A nanobody against a plasmid stabilization protein

Our starting design is a nanobody that sits against a plasmid stabilization protein from the Microgenomates group, with CDR2 along a target strand and CDR3 against the neighbouring helices.

Target sequence: MYEVYFSRTFDRNLKKIVKNNPKLKIKLRHQIELLSTNPKHPSLRLHKLSGENNWSISITSDIRIIFTIEENRILFNRIGSHDEVY

Starting nanobody: EVQLVESGGGLVQPGGSLTLSCAASGSTSGIQDMAWYRQAPGKKRELVAGISRGGITIYMDSVKGRFTISRDNAKNSVYLQMNSLRAEDTAVYYCAASNEPFPGFDVDYWGQGTLVTVSS

Structure prediction before any mutation:
């Protein structure tokens, strides 16, 4: 099971994005729980990104989280639309 | 209605440790997530750590490696083990509970707060 950490940037982005989209809260929680327990689950659509140790998962068809992973620790760096985070 | 009662705050020197405790009472069966927030003088209240009913933990990066949140669902209690304390950790620490899953969302119930002072 992974421990999840929020950067301050991620926390700000998260609060902003969920304030305008309450249904996103439920999906986001589900995807974070999946990542923490079963990171290979297909619905996550896990992708290795270019650059140092960057990964992404899907929250919705439009919204992704960008994170780094180190052993059993995950640091969420950014959340946003596909165009905003790539 | 849910009531949250914190304990364990106090004065400690830098590098020291404290354990905060919070017990929930009342209509607790609906509680999904519990968390610790803190508020330093002149600053906004900020999340420190959260824990789901199933034990999924979330931390702010600023406390990484120093703080550990834990939960006893049978006692409706949440704990914050704070190690390697620094002056910037000085704040009033608030227990929080939510009937909705998080992350980072509406808190339904707040405790009264317990003061932690880290002073050289």
């Amino acid at each position: 099971m992974y421990e999840v950490y929020f950067s301050r940037t991620f926390d700000r982005n998260l609060k902003k994005i969920v304030k305008n989209n309450p249904k996103l809260k439920i999906k986001l929680r589900h995807q974070i729980e999946l990542l923490s327990t079963n990171p290979k689950h297909p619905s996550l659509r896990l992708h290795k990104l270019s650059g140092e140790n960057n990964w992404s998962i899907s929250i919705t068809s439009d919204i992704r989280i960008i994170f780094t992973i180190e052993e059993n620790r995950i640091l969420f760096n950014r959340i946003g639309s596909h165009d905003e985070v790539y | 209605e849910v009531q949250l009662v914190e304990s364990g705050g106090g004065l400690v020197q830098p590098g020291g440790s404290l354990t905060l405790s919070c017990a929930a009472s009342g209509s607790t069966s609906g509680i999904q997530d519990m968390a610790w927030y803190r508020q330093a003088p002149g600053k906004k209240r900020e999340l420190v750590a959260g824990i789901s009913r199933g034990g999924i933990t979330i931390y702010m990066d600023s406390v990484k490696g120093r703080f550990t949140i834990s939960r006893d669902n049978a006692k409706n209690s949440v704990y914050l083990q704070m190690n390697s304390l620094r002056a910037e950790d000085t704040a009033v620490y608030y227990c929080a509970a939510s009937n909705e899953p998080f992350p980072g969302f509406d808190v339904d119930y707040w405790g009264q707060g317990t003061l932690v002072t880290v002073s050289s």

Every structure and binding effect here is computed rather than measured. Residues are numbered sequentially along each chain, not by an antibody scheme.

The binder's Thr57, Tyr59 and Asp61 make backbone hydrogen bonds to the target strand at Val4 and Phe6. Its Pro103 and Phe105 cover a hydrophobic patch around target Leu14, while its Asp33, Glu46 and Asp106 form salt bridges with target Arg29, Arg8 and Lys25, respectively. We compare each mutant with its parent, the best design so far.

How does D33E+Y59K bind, given that Asp33 pairs with target Arg29 and Tyr59 lies against target Tyr5? It is predicted to bind far more weakly than the parent. No reliable pose emerges, so we cannot divide the blame.

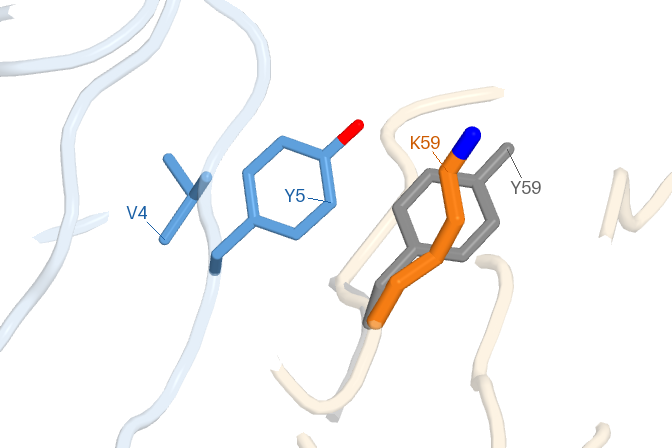
Y59K beside target Val4 and Tyr5, with the old side chain gray, the new one orange and target residues blue. Only one of the repeated predictions is pictured each time, with dashes for its possible hydrogen bonds; the text goes by what most predictions agree on, which may be fewer bonds.

Binder Pro103 rests on target Phe6, Leu14 and Leu28, and Gly104 grazes target Lys15. What is the consequence of P103A+G104Y? Predicted binding is essentially unaltered. Ala103 has no lasting contact, but Tyr104 meets target Phe6 and Leu14 and hydrogen bonds to Asp11, perhaps compensating. We keep the parent.

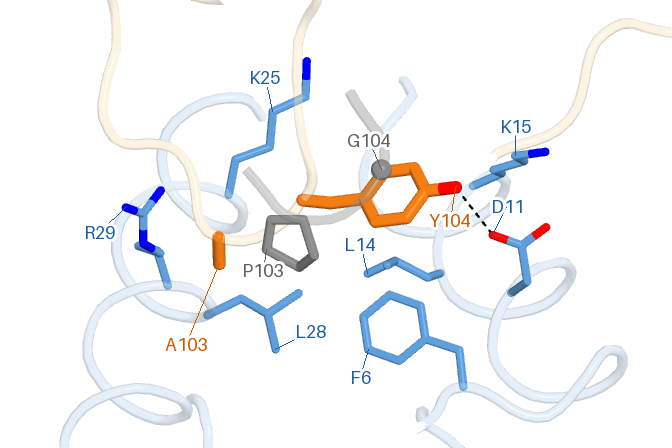
P103A+G104Y near target Phe6, Asp11, Leu14 and Leu28.

Would P101D+F105Q be worth keeping, when Pro101 touches target Arg29 and Phe105 covers target Leu14, Val18 and Lys25? No, modelled binding declines. Asp101 gains a salt bridge to target Arg29 as binder Asp33 loses its own, and Gln105 hydrogen bonds to target Asp11 while touching Leu14 and Lys15. These contacts may not repay the loss of an aromatic ring.

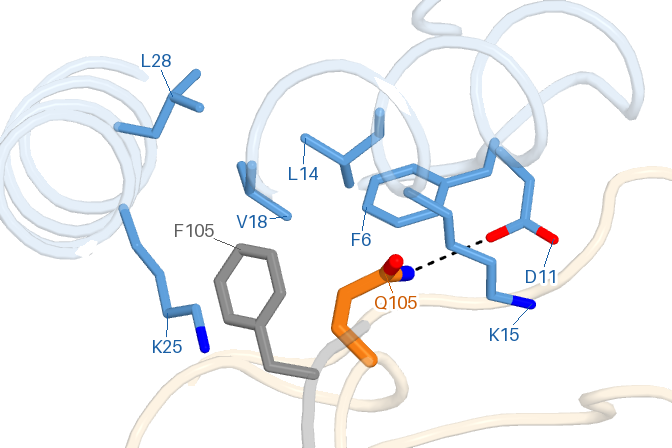
F105Q among target Asp11, Leu14, Lys15 and Val18.

Is P103K, which replaces the proline lying on target Phe6, Leu14 and Leu28, the better binder? No, it is predicted to be far worse. Its placement is uncertain, but burying a charge in this hydrophobic patch is probably costly.

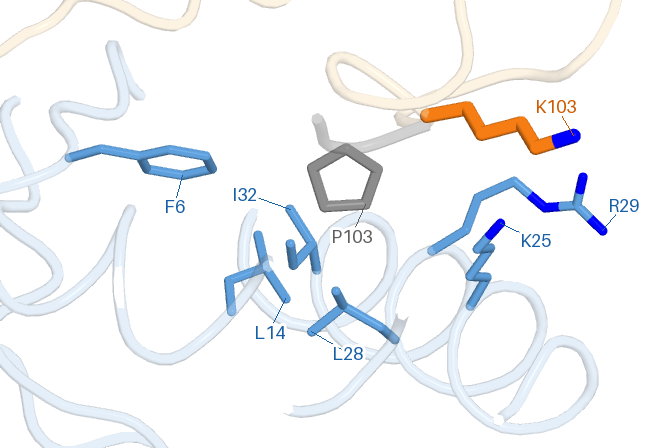
P103K with target Phe6, Leu14 and Leu28.

Does P103I+G104V, replacing that same proline and the glycine near target Lys15, loosen the hold? No, the computed hold is much the same, and the parent stays. Ile103 finds no stable partner while Val104 reaches target Phe6, again suggesting that one neighbour can cover for another.

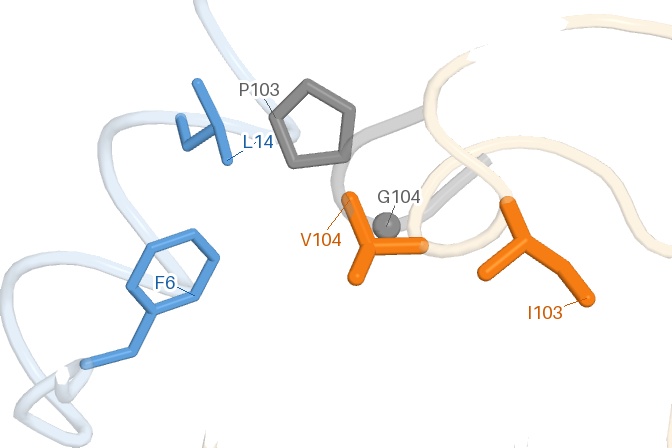
P103I+G104V by target Phe6 and Leu14, with the old binder laid onto the new pose.

Binder Ile58 sits on target Val4 and Phe6. How does D33E+I58L compare, reshaping that side chain and lengthening the acid paired with target Arg29? We expect much weaker binding. Both substitutions are conservative, and without a dependable pose the contacts offer no explanation.

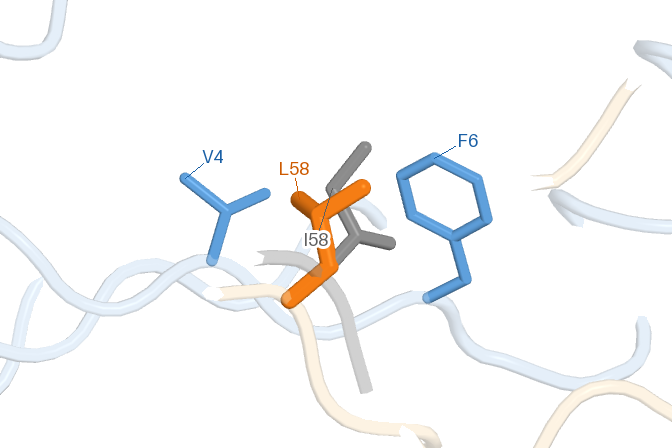
I58L against target Val4 and Phe6.

What follows from I56N, where the isoleucine touches target Met1? Predicted binding is reduced. The mutant cannot be placed with confidence, but this lone substitution suggests that the position prefers a nonpolar side chain to a small amide.

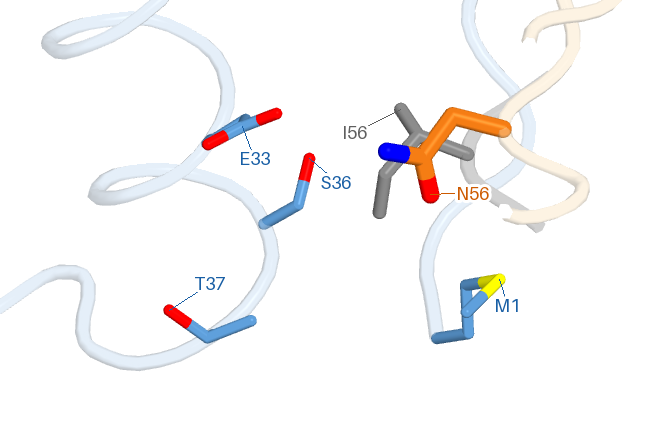
I56N near target Met1, Glu33 and Ser36.

Is D33T+P103A worth adopting, if it removes the acid facing target Arg29 and the proline on the hydrophobic patch? No, computed binding falls, and no convincing pose appears. Ala103 was tolerated beside Tyr104, so the missing tyrosine, the missing acid or both could matter.

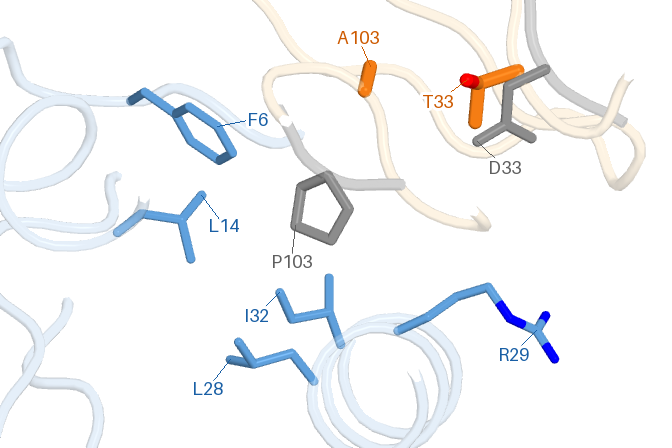
D33T+P103A with target Phe6, Leu14, Leu28 and Arg29.

Binder Thr57 bonds to the backbone of target Val4, and Pro101 leans on target Arg29. Does T57K+P101D make a better binder? No, it is predicted to be comparable, so we set it aside. Lys57 only brushes target Val4, while Asp101 adds a backbone hydrogen bond with target Arg29. Loss and gain may cancel.

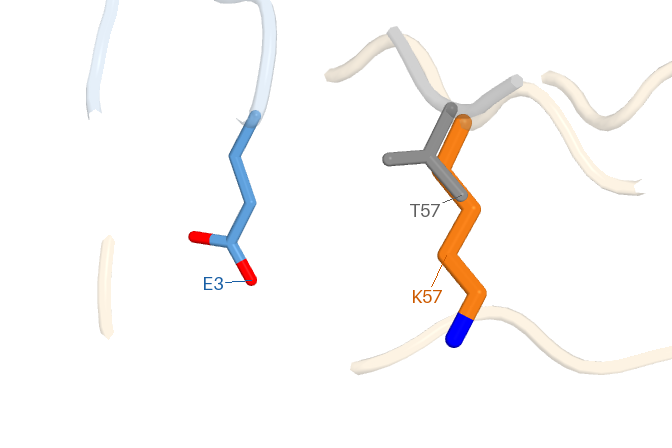
T57K beside target Glu3.

May I ask whether S52I+G104A weakens the hold, when the old residues only skim target Arg29 and Lys15, respectively? No, the modelled hold hardly changes. Ile52 settles against target Arg29, and binder Ile56 trades target Met1 for Glu33 and Ser36, apparently without net benefit. The parent remains.

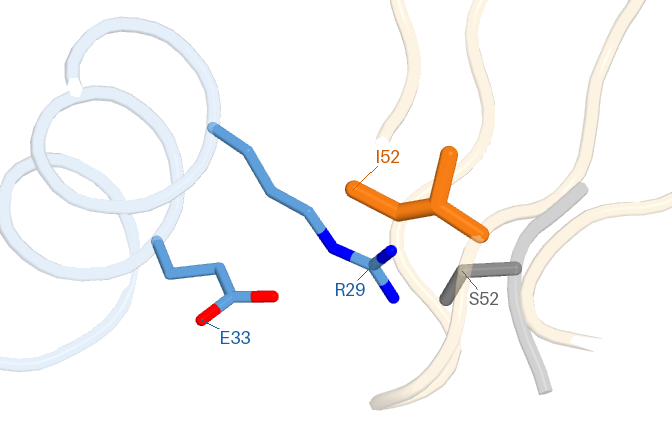
S52I next to target Arg29 and Glu33.

How does D33R+P101I bind, with two partners of target Arg29 replaced? Far more weakly than the parent, the prediction says. There is no trustworthy pose, though repulsion between the new arginine and the target's is a plausible contributor.

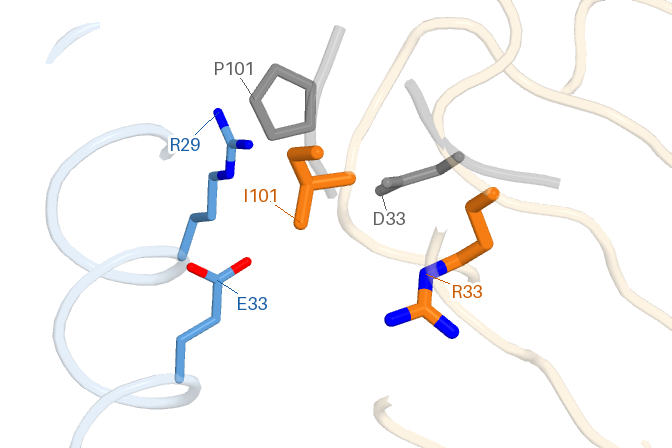
D33R+P101I with target Arg29 and Glu33.

Binder Phe102 scarcely reaches target Arg29, while Pro103 occupies the hydrophobic patch. What does F102V+P103R do? It sharply reduces predicted binding and leaves the pose unresolved. The echo of P103K suggests that positive charge suits position 103 poorly, although Val102 may contribute.

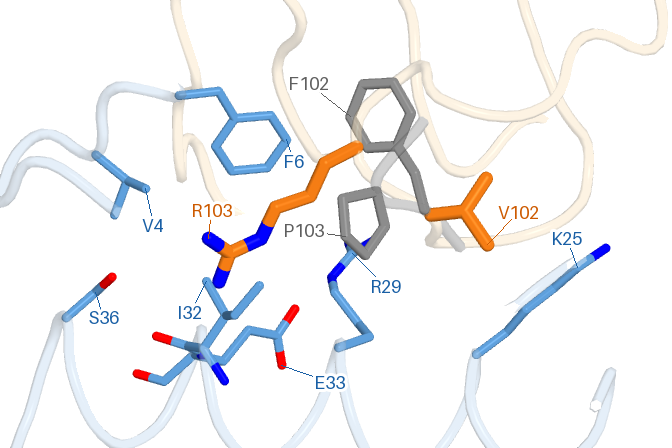
F102V+P103R laid onto the earlier design's pose, near target Phe6, Arg29 and Ile32.

Should we keep I58H+F105D, which replaces the isoleucine on target Val4 and Phe6 and the ring on target Leu14, Val18 and Lys25? No, binding is expected to decline. With no clear pose, we can only infer that polar groups serve these largely greasy surfaces less well.

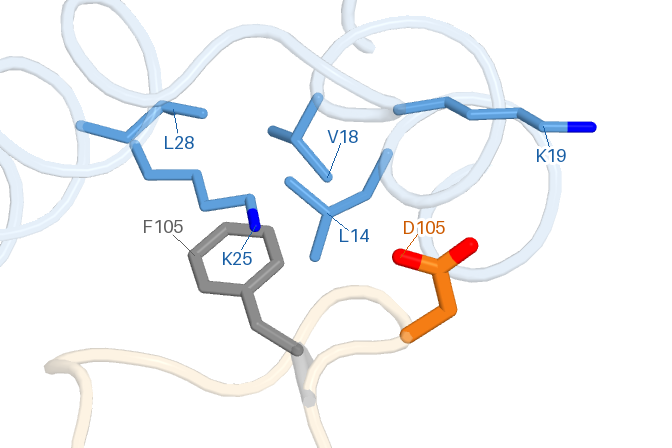
F105D among target Leu14, Val18 and Lys25.

Is I56F+P103F the better binder, with rings replacing the isoleucine on target Met1 and the proline on target Phe6, Leu14 and Leu28? Yes, it is predicted better, and it becomes the parent. Phe56 spans target Val4, Ile32, Glu33 and Ser36, and Phe103 lies against target Arg29 and Ile32. Broader packing along the helix may outweigh the loss of binder Thr57's backbone bond, but neither substitution can take sole credit.

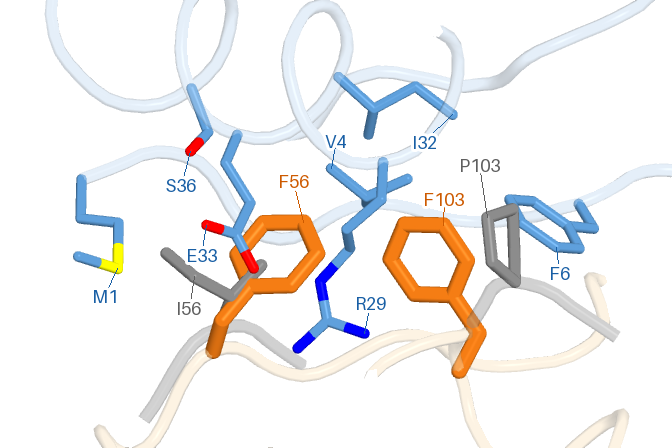
I56F+P103F with target Val4, Arg29, Ile32, Glu33 and Ser36.

Binder Phe102 now touches target Lys25, and Phe56 reaches from target Val4 to the helix. Does F56Y+F102W reduce the hold? Yes, the computed hold is greatly reduced. Tyr56 keeps the same partners and Trp102 meets target Leu28, so the contacts do not explain the drop. A poorly accommodated hydroxyl or an oversized ring is possible.

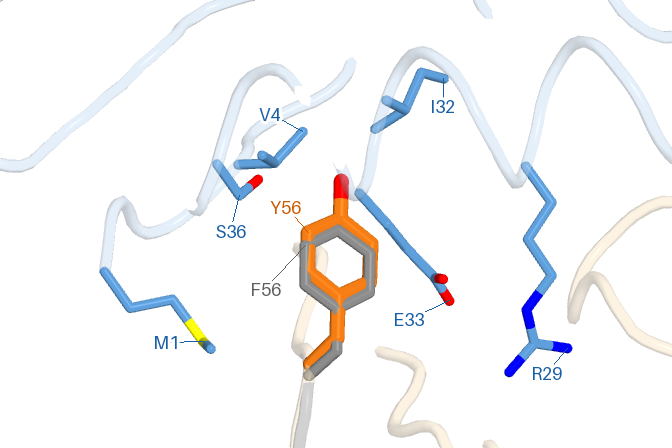
F56Y beside target Val4, Ile32, Glu33 and Ser36.

How does I58V+D106W compare, trimming the side chain on target Val4 and Phe6 and replacing the acid paired with target Lys25? It is predicted to bind more tightly, and both substitutions carry forward. Val58 keeps those strand contacts, while Trp106 rests on target Val18 and Lys25. Binder Asp33 also loses its salt bridge, so nonpolar packing may be making up for charge pairs, though we cannot separate the two substitutions.

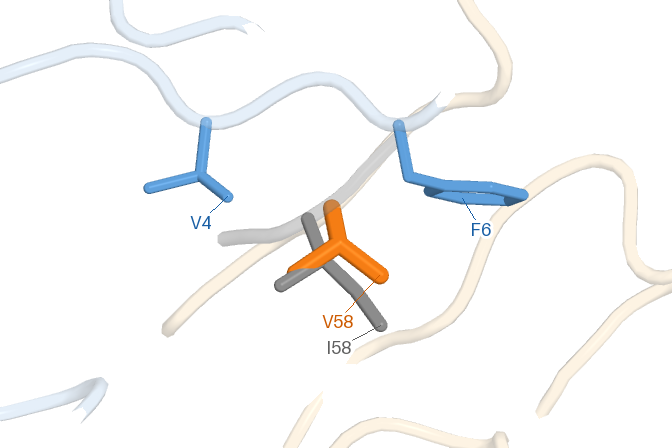
I58V against target Val4 and Phe6.

In this parent, Phe105 sits among target Phe6, Phe10, Asp11 and Leu14. Would F105Y be worth keeping? Yes, modelled binding improves, and we adopt it. Tyr105 contacts target Phe6, Asp11, Leu14 and Lys15, with a hydrogen bond to Asp11. The likely advantage is a ring that still covers the patch while its hydroxyl can serve the polar rim.

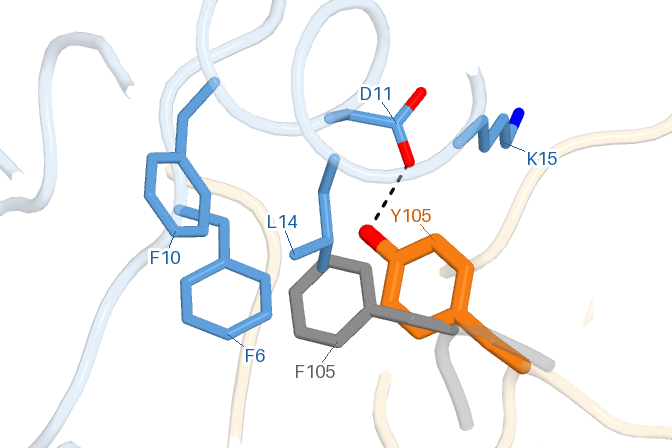
F105Y among target Phe6, Phe10, Asp11, Leu14 and Lys15.

The best design overall is I56F+I58V+P103F+F105Y+D106W, predicted to bind far better than the start, with a confidently modelled interface.

Final nanobody: EVQLVESGGGLVQPGGSLTLSCAASGSTSGIQDMAWYRQAPGKKRELVAGISRGGFTVYMDSVKGRFTISRDNAKNSVYLQMNSLRAEDTAVYYCAASNEPFFGYWVDYWGQGTLVTVSS

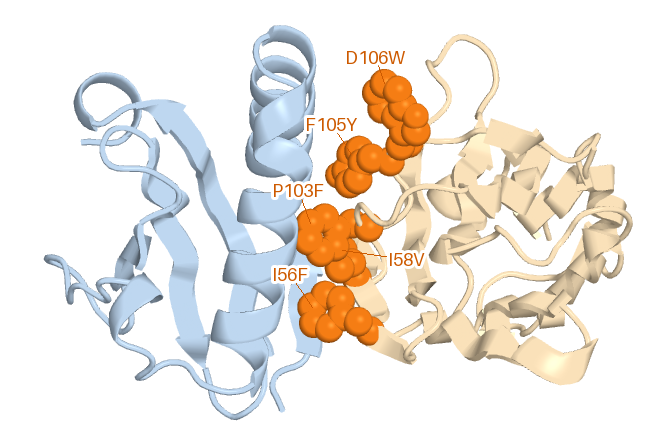
The whole final complex, with the target pale blue, the binder pale orange and side chains that differ from the start as orange spheres.

So what does this target want? The predictions favor backbone pairing from binder Tyr59 and Asp61 to its strand, with a compact hydrophobic side chain such as Val58 alongside. Over its helices they favor aromatic binder residues: Phe56 and Phe103 around target Ile32, Phe102 on target Leu14, Val18 and Leu28, Trp106 against target Lys25, and Tyr105 bonded to target Asp11. Only the tyrosine's benefit was shown in isolation.

The predictions disfavor positive charge at binder position 103 and asparagine at 56. More tentatively, since these changes came paired with others, they argue against replacing binder Asp33, putting a nonaromatic polar residue at 105, or combining Tyr56 with Trp102.